Mutating a nanobody against a Nocardioides chagasin-domain protein

An arginine on a target loop marks this site, next to a run of strands rich in leucine and phenylalanine. The target is a proteinase inhibitor I42 chagasin domain-containing protein from Nocardioides, possibly just one domain of it. The binder is a nanobody, numbered sequentially along its chain. All structures and binding outcomes here were computed, and none was measured.

Target sequence: MATSRSLPNVVTLADPRPGTVVGVAPGSRLRLRLRSGIGASRWHLADRPGNLLPLFSGDSELSFLVFDGAPATLRLERRNARSQAVREVRELRIEVCDADELAAAGRRSA

Starting nanobody: QVQLQESGGGLVQPGGSLRLSCAASGFTVSINAVGWFRQAPGKEREFVAASIRSRGITNYADSVKGRFTISTDNAKNTVYLQMNSLNSGDTAVYYCAAWDVGRSTSGSLELADYWGQGTQVTVSS

Predicted complex (target, then binder):
Amino acid sequence: MATSRSLPNVVTLADPRPGTVVGVAPGSRLRLRLRSGIGASRWHLADRPGNLLPLFSGDSELSFLVFDGAPATLRLERRNARSQAVREVRELRIEVCDADELAAAGRRSA
Amino acid sequence: QVQLQESGGGLVQPGGSLRLSCAASGFTVSINAVGWFRQAPGKEREFVAASIRSRGITNYADSVKGRFTISTDNAKNTVYLQMNSLNSGDTAVYYCAAWDVGRSTSGSLELADYWGQGTQVTVSS
């Protein structure tokens, strides 16, 4: 029985560690929840890869629509709001995978 | 310069339907990724729907899945949002948006590269 309807996954990463690699399917939403800095600092996306489309940008959350392409690196900077000094850099690697591959990977957990 | 112009907003009864249109014009930007956002009074702008034409991808906010449908007409360079089963929570200004796909950007994050001026949708009880 084939159903080709849906790949509408939301992948949420809560405060992912630097260098985290995550697999997402094309058409998925990627949601990043990041710790807010104390005082006047905010997270910024330093470089947007062309296969991730921003859907939301708040003080502690970013989300993107993912579509196919080469693996992407998200480079995030937490900057002081006044001076714009970079206080923290975090890079994540986004690998675009078929939904079937992601489902199979989830089923193989030991 | 890319310009986006929405139309089709208005007053509608609960349970009713509306179709929004967004005409895109411009001569130097390849528009492939388009979408709709909305903003109710006192709230932040929120994602509604997006389409990536070259990949056949659509995506919807959870609050509108099954009720709203995004579509495109390539010949007219027009994006549509069909809104069915409207309720009072759908009252907002709706904005057409576009992303310049494949182009990396640096600096401050913006949700979309191009925006329309918005069209009001009001669902009256």

In the starting model, the binder's CDR3 ran along target residues Leu45 to Ser57, including that arginine, Arg48. CDR2 covered the target's Leu65 and Phe67, while framework residues Phe37 and Phe47 rested on target Leu55. Each step was compared with the reference, meaning the best design up to then.

Under L109P, predicted affinity for the target held steady. The binder's Leu109, in CDR3, had packed against target Leu45, Pro54, Ser57 and Leu62, and proline kept only Leu45. The other contacts apparently contributed little, and the reference stayed as it was.

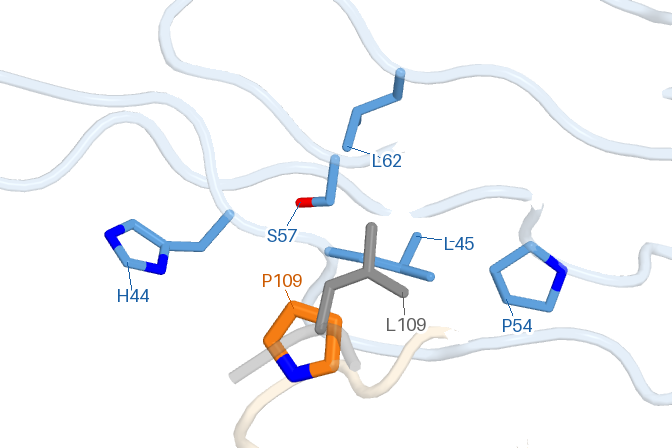
L109P beside target Leu45, Pro54, Ser57 and Leu62, with the old side chain gray, the new one orange and target residues blue. Only one of the repeated predictions is pictured each time, with dashes for its possible hydrogen bonds; the description keeps to bonds found in a majority of the models.

Model output for I52V showed improved binding, and this became the reference. In CDR2, isoleucine had touched target Leu53, Leu65 and Phe67. Valine kept only Phe67, while the binder's Ala33 gained contact with Leu53. Removing one carbon may have let the neighboring loops settle better on this hydrophobic patch.

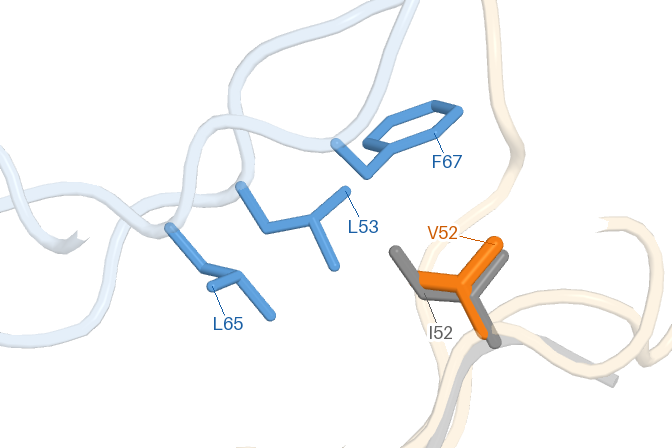
I52V with target Leu53, Leu65 and Phe67.

Our model suggested that N59I+V101I+L111Q severely hindered recognition, and it produced no reliable complex. The binder's Asn59 had hydrogen-bonded to target Arg29 and the Gly27 backbone, which an isoleucine side chain cannot do. Binder Val101 had sat on target Phe67, and binder Leu111 on the target's Pro54 to Ser57, a largely nonpolar stretch that may suit glutamine poorly. No single mutation could be blamed.

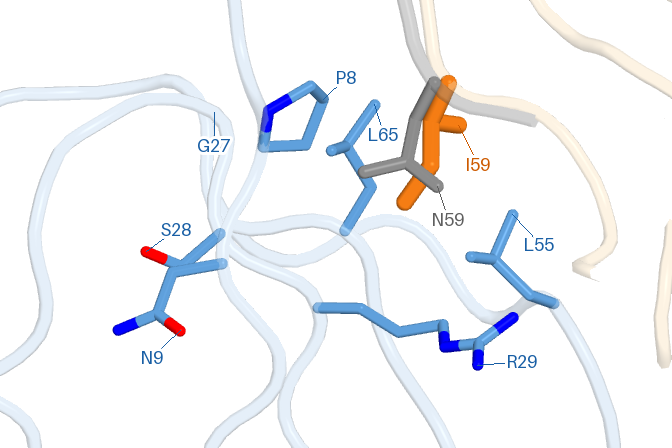
N59I near target Gly27, Arg29 and Leu65.

With S106T, expected affinity stayed level, so the mutation was not kept. This CDR3 serine had no consistent partner, and threonine only grazed target Ala46. The binder's Ile57 also picked up target Leu65, without evident benefit.

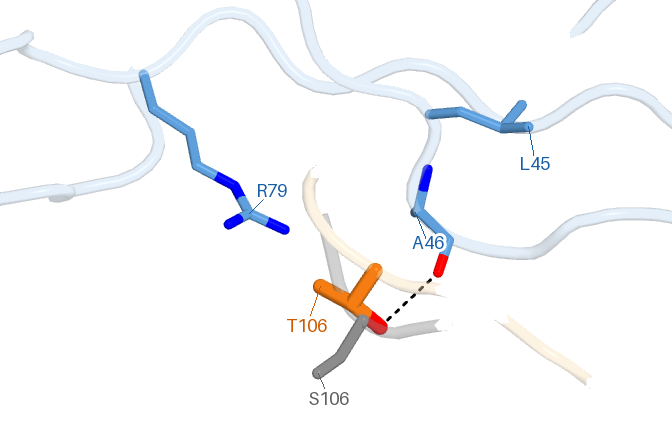
S106T near target Leu45, Ala46 and Arg79.

For V101F+L109F+D113N, the model returned greatly impaired binding and no trustworthy pose. In CDR3, Val101 had packed on target Phe67, Leu109 on target Leu45, Pro54 and Leu62, and Asp113 had formed a salt bridge with target Arg48. Crowding by the two rings or loss of the negative charge could each explain the result.

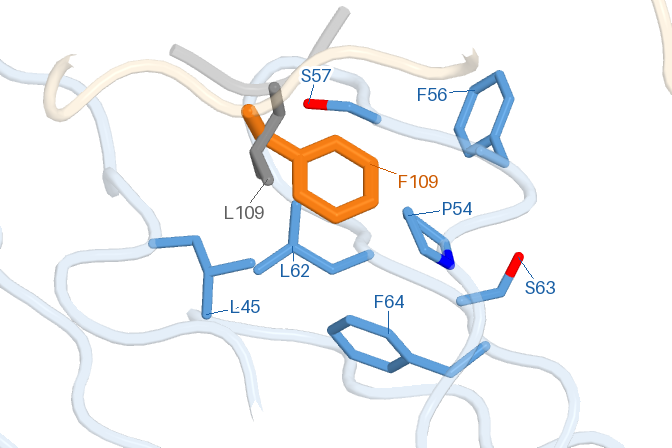
L109F among target Leu45, Pro54, Phe56 and Leu62.

The model suggested that S106K left recognition unaffected. Where serine had lacked a partner, lysine lay against target Asp47, though without a salt bridge. Binder Ile57 and Leu109 added contacts with target Leu65 and Arg48, respectively. Position 106 seemed permissive, and the reference was unchanged.

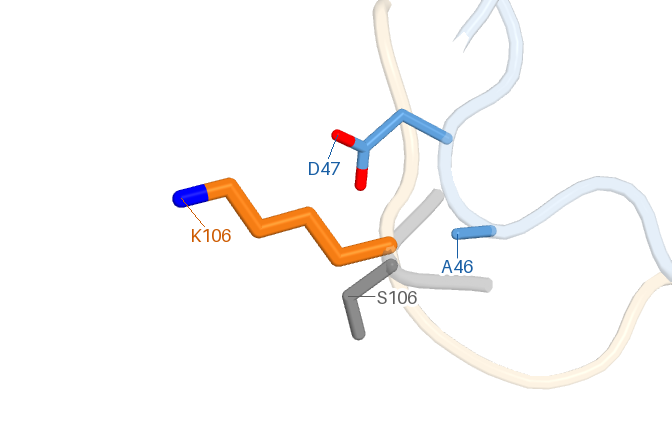
S106K by target Ala46 and Asp47, with the old binder laid onto the new pose.

Under A33M+R55I+G107L, predicted affinity fell sharply, and the binder could not be placed with confidence. Its Ala33, in CDR1, had touched target Leu53, its Arg55 had paired with target Asp68, and its Gly107 had brushed target Leu45 and Arg79. Two small residues grew and a salt bridge became impossible, but these effects could not be separated.

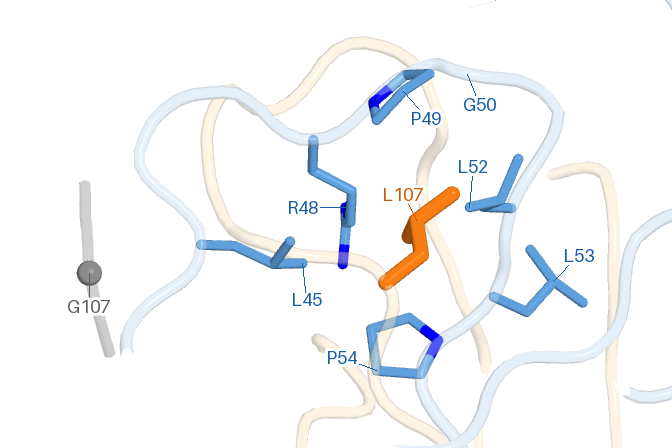
G107L near target Leu45, Arg48 and Pro54, with the variant laid onto the earlier design's pose.

Modelled binding improved with N59D+D100N+L109I, and all three were carried forward in a new reference. In CDR2, Asp59 exchanged asparagine's hydrogen bonds to target Gly27 and Arg29 for a salt bridge with Arg29, while still touching Leu65. In CDR3, Asn100 kept the backbone hydrogen bond to target Arg48. Ile109 held on to target Leu45 but moved from Pro54 and Leu62 to Asp47 and Arg48. The new charge pair is an appealing explanation, though no step isolated it.

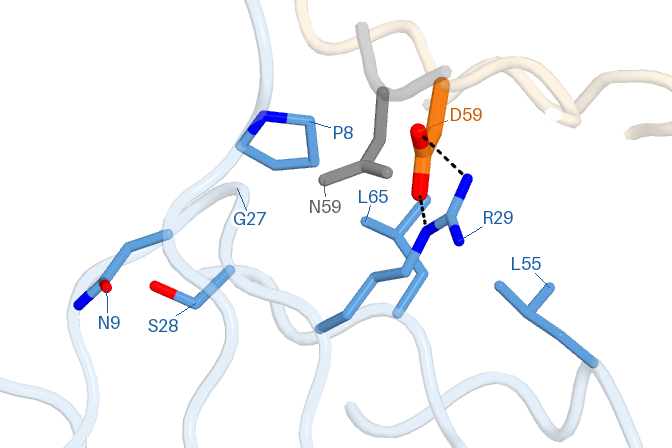
N59D with target Gly27, Arg29 and Leu65.

Our model indicated that W99I badly hindered recognition, leaving no dependable pose. The binder's Trp99, in CDR3, had spanned target Arg48, Leu53, Pro54 and Leu55. Isoleucine is hydrophobic too, but probably much too small to replace that broad, flat ring.

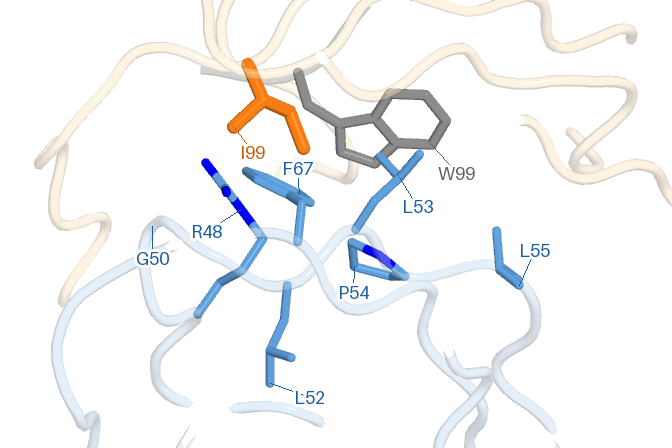
W99I amid target Arg48, Leu53, Pro54 and Leu55.

Under S106T, now on the updated reference, computed affinity did not move. Serine had skimmed target Ala46, and threonine skimmed Asp47 as well. Such glancing contact seemed to offer the extra methyl group little, and serine stayed.

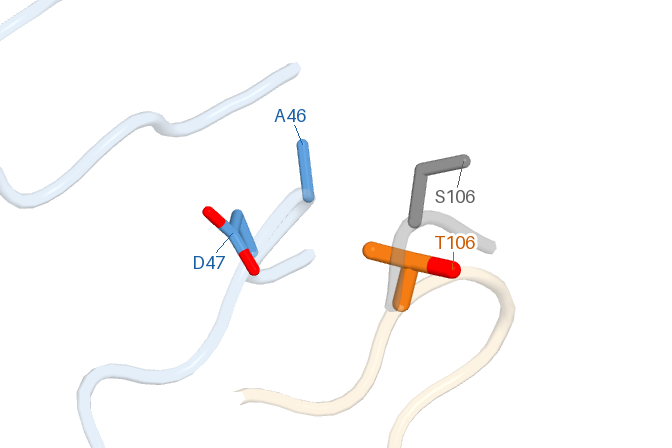
S106T next to target Ala46 and Asp47.

Model output for R55Y+G107P+L111P showed essentially unaltered binding, so none was adopted. The binder's Tyr55 gave up the salt bridge to target Asp68 but packed on it and on Phe67. Pro107 traded glycine's backbone hydrogen bond with target Ala46 for packing on Leu45, Ala46 and Arg48. Pro111 covered target Pro54, Leu55 and Phe56, as leucine had. New packing may have offset the lost polar bonds.

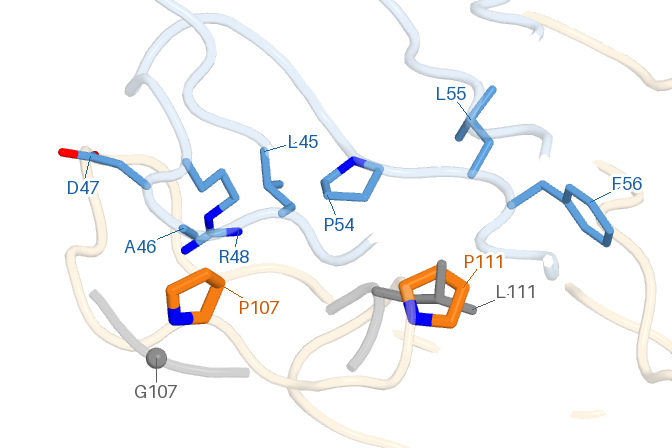
L111P and G107P along target Leu45 to Arg48 and Pro54 to Phe56.

The model suggested that W99F strongly hindered recognition. Phenylalanine retained target Leu53 and Pro54 but lost tryptophan's contacts with Arg48 and Leu55. Being aromatic was apparently not enough, and the reach of the double ring seemed to matter.

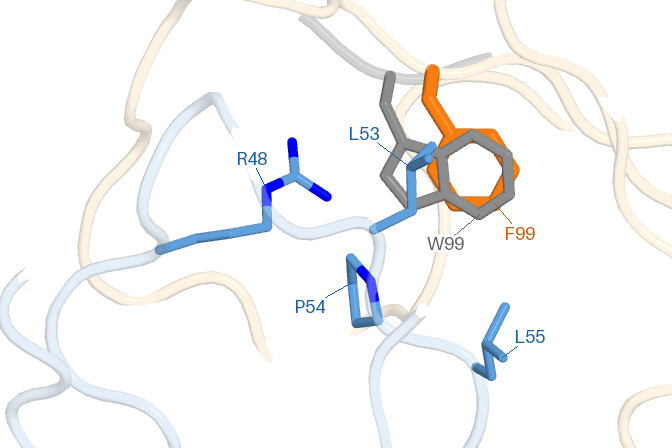
W99F with target Arg48, Leu53, Pro54 and Leu55.

With V52P+V101Q+I109N, predicted affinity was about the same, and the reference stood. The binder's Pro52 added target Leu65 to Phe67. Gln101 left Phe67 and just reached target Gly50, while Asn109 traded packing on target Leu45, Asp47 and Arg48 for faint contacts. Binder Asn32 gained Phe67 and a hydrogen bond to Gly50, but Phe37 lost target Leu55 and Asn100 lost its bond to Arg48. The gains and losses may have cancelled.

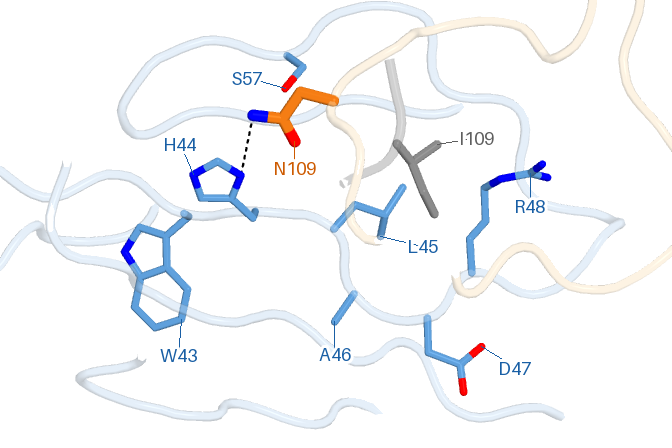
I109N near target Trp43, His44, Leu45 and Ser57.

For I109Y, the model gave unaltered binding, and isoleucine was retained. Tyrosine found no steady partner, giving up target Leu45, Asp47 and Arg48, while binder Gly102 gained a backbone hydrogen bond with target Gly50. As with proline earlier, side-chain packing at 109 looked dispensable.

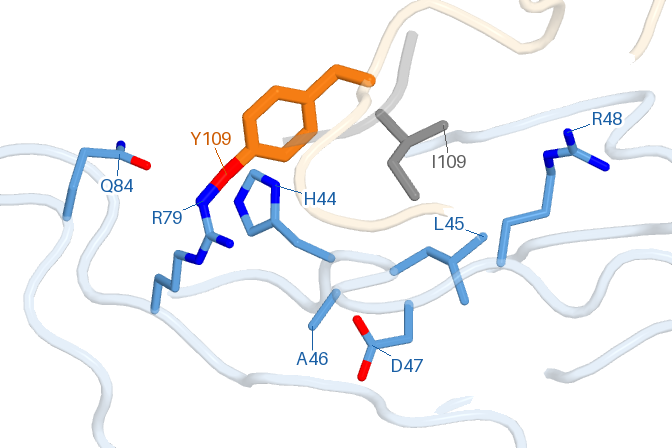
I109Y with target Leu45, Asp47 and Arg48 nearby.

Our model suggested that W99F+S104G+S108L greatly hindered recognition. The binder's Phe99 again reached only target Leu53 and Pro54. Gly104 brushed target Asp47 instead of Arg48, and Leu108 gained a contact with target His44 that serine had lacked. Since W99F alone had caused a large predicted loss, it was the likely cause here.

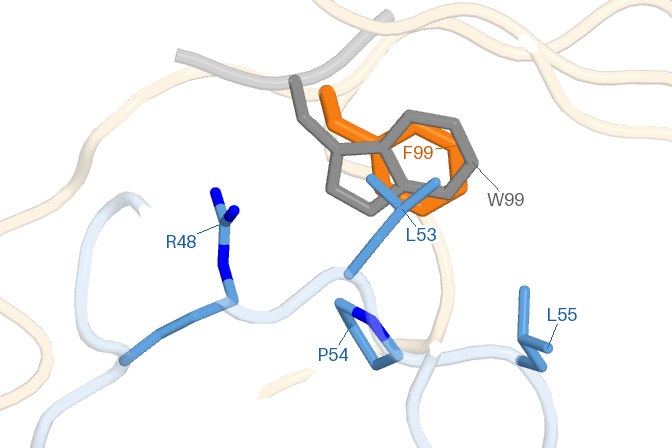
W99F facing target Arg48, Leu53, Pro54 and Leu55.

Under W99L+S104Q+S106G, expected affinity dropped steeply. The binder's Leu99 kept only target Leu53, and binder Ala33 and Phe37 lost their holds on target Leu53 and Leu55. Gln104 and Gly106 turned light contacts with target Arg48 and Ala46 into backbone hydrogen bonds. These apparently could not make up for the missing tryptophan.

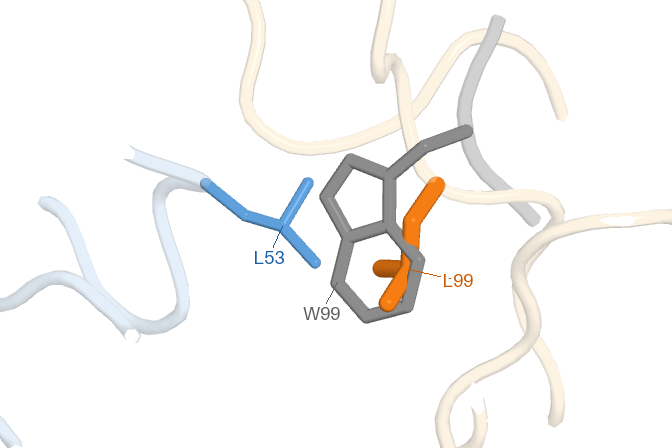
W99L beside target Leu53, with the old binder laid onto the new pose.

Model output for I31T showed improved binding, making it the reference. Neither residue at this CDR1 position touched the target consistently, and the binder's Arg55 actually lost its packing and salt bridge with target Asp68. The contacts do not explain the gain.

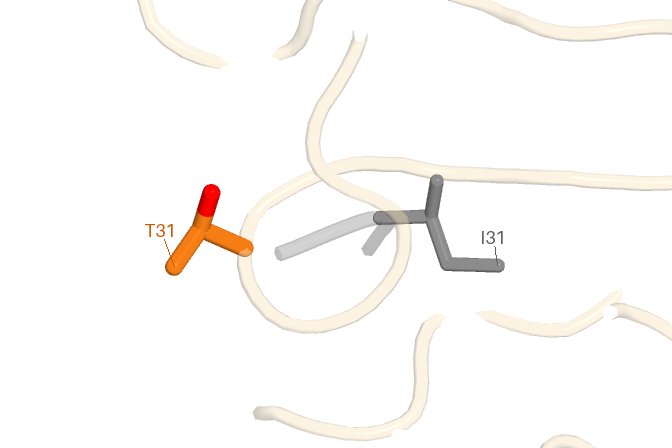
I31T, with the old binder laid onto the new pose and no target residue close enough to draw.

The model suggested that V101Y+T105V+I109H hindered recognition. The binder's Tyr101 still packed on target Phe67, but His109 lost isoleucine's packing. Binder Thr105 had made two kinds of hydrogen bond to target Arg48, one between the backbones, whereas valine, which lacks the hydroxyl, merely grazed it. Given the earlier tolerance at 109, T105V is a plausible suspect, although it was never tried alone.

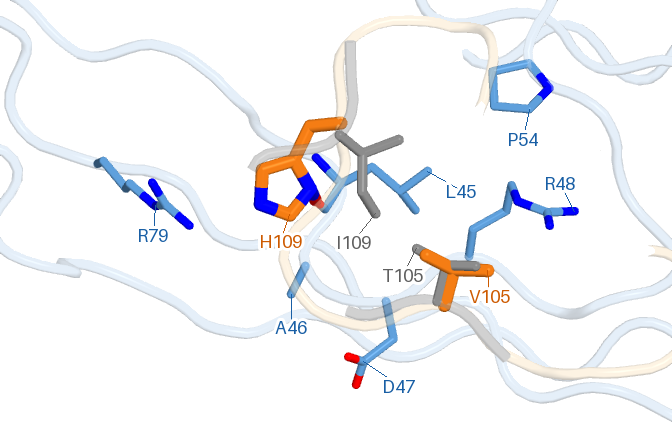
I109H and T105V near target Leu45, Asp47 and Arg48.

The best design overall carried I31T+I52V+N59D+D100N+L109I. Its predicted binding was far better than that of the starting nanobody, with a confidently modelled interface.

Final nanobody: QVQLQESGGGLVQPGGSLRLSCAASGFTVSTNAVGWFRQAPGKEREFVAASVRSRGITDYADSVKGRFTISTDNAKNTVYLQMNSLNSGDTAVYYCAAWNVGRSTSGSIELADYWGQGTQVTVSS

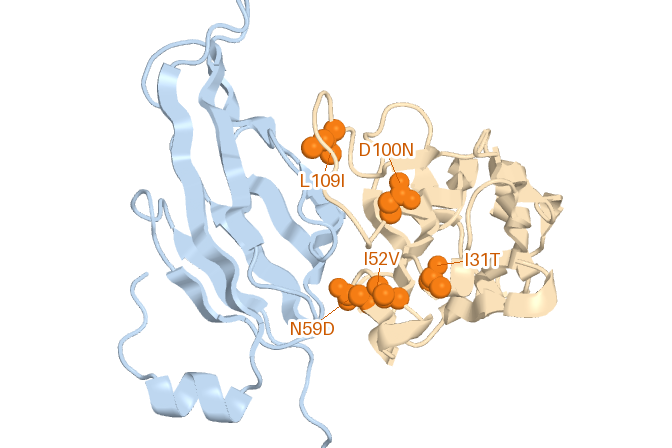
The whole final complex, with the target pale blue, the binder pale orange and the side chains that differ from the start as orange spheres.

Above all, the predictions favor tryptophan at binder position 99, lying across target Arg48, Leu53 and Pro54. Every smaller replacement came with a large predicted loss. They also favor polar partners around Arg48, supplied by the binder's Asn100 backbone, Thr105 and Asp113, and an aspartate at 59 facing target Arg29, though none of these was tested singly.

On the hydrophobic side, the favored design placed valine at 52 and 101 against target Phe67, Ile57 against Leu65 and Phe67, and Ala33 against Leu53. Its Phe37 and Phe47 sat on target Leu55, and its Leu111 on Pro54, Phe56 and Ser57. Threonine was preferred to isoleucine at 31, away from the interface. Positions 106 and 109 tolerated varied side chains, and the salt bridge to target Asp68 appeared optional. The models argue most clearly against shrinking Trp99, and more tentatively against combining added bulk at small contact positions with removal of the polar partners of target Arg29 or Arg48.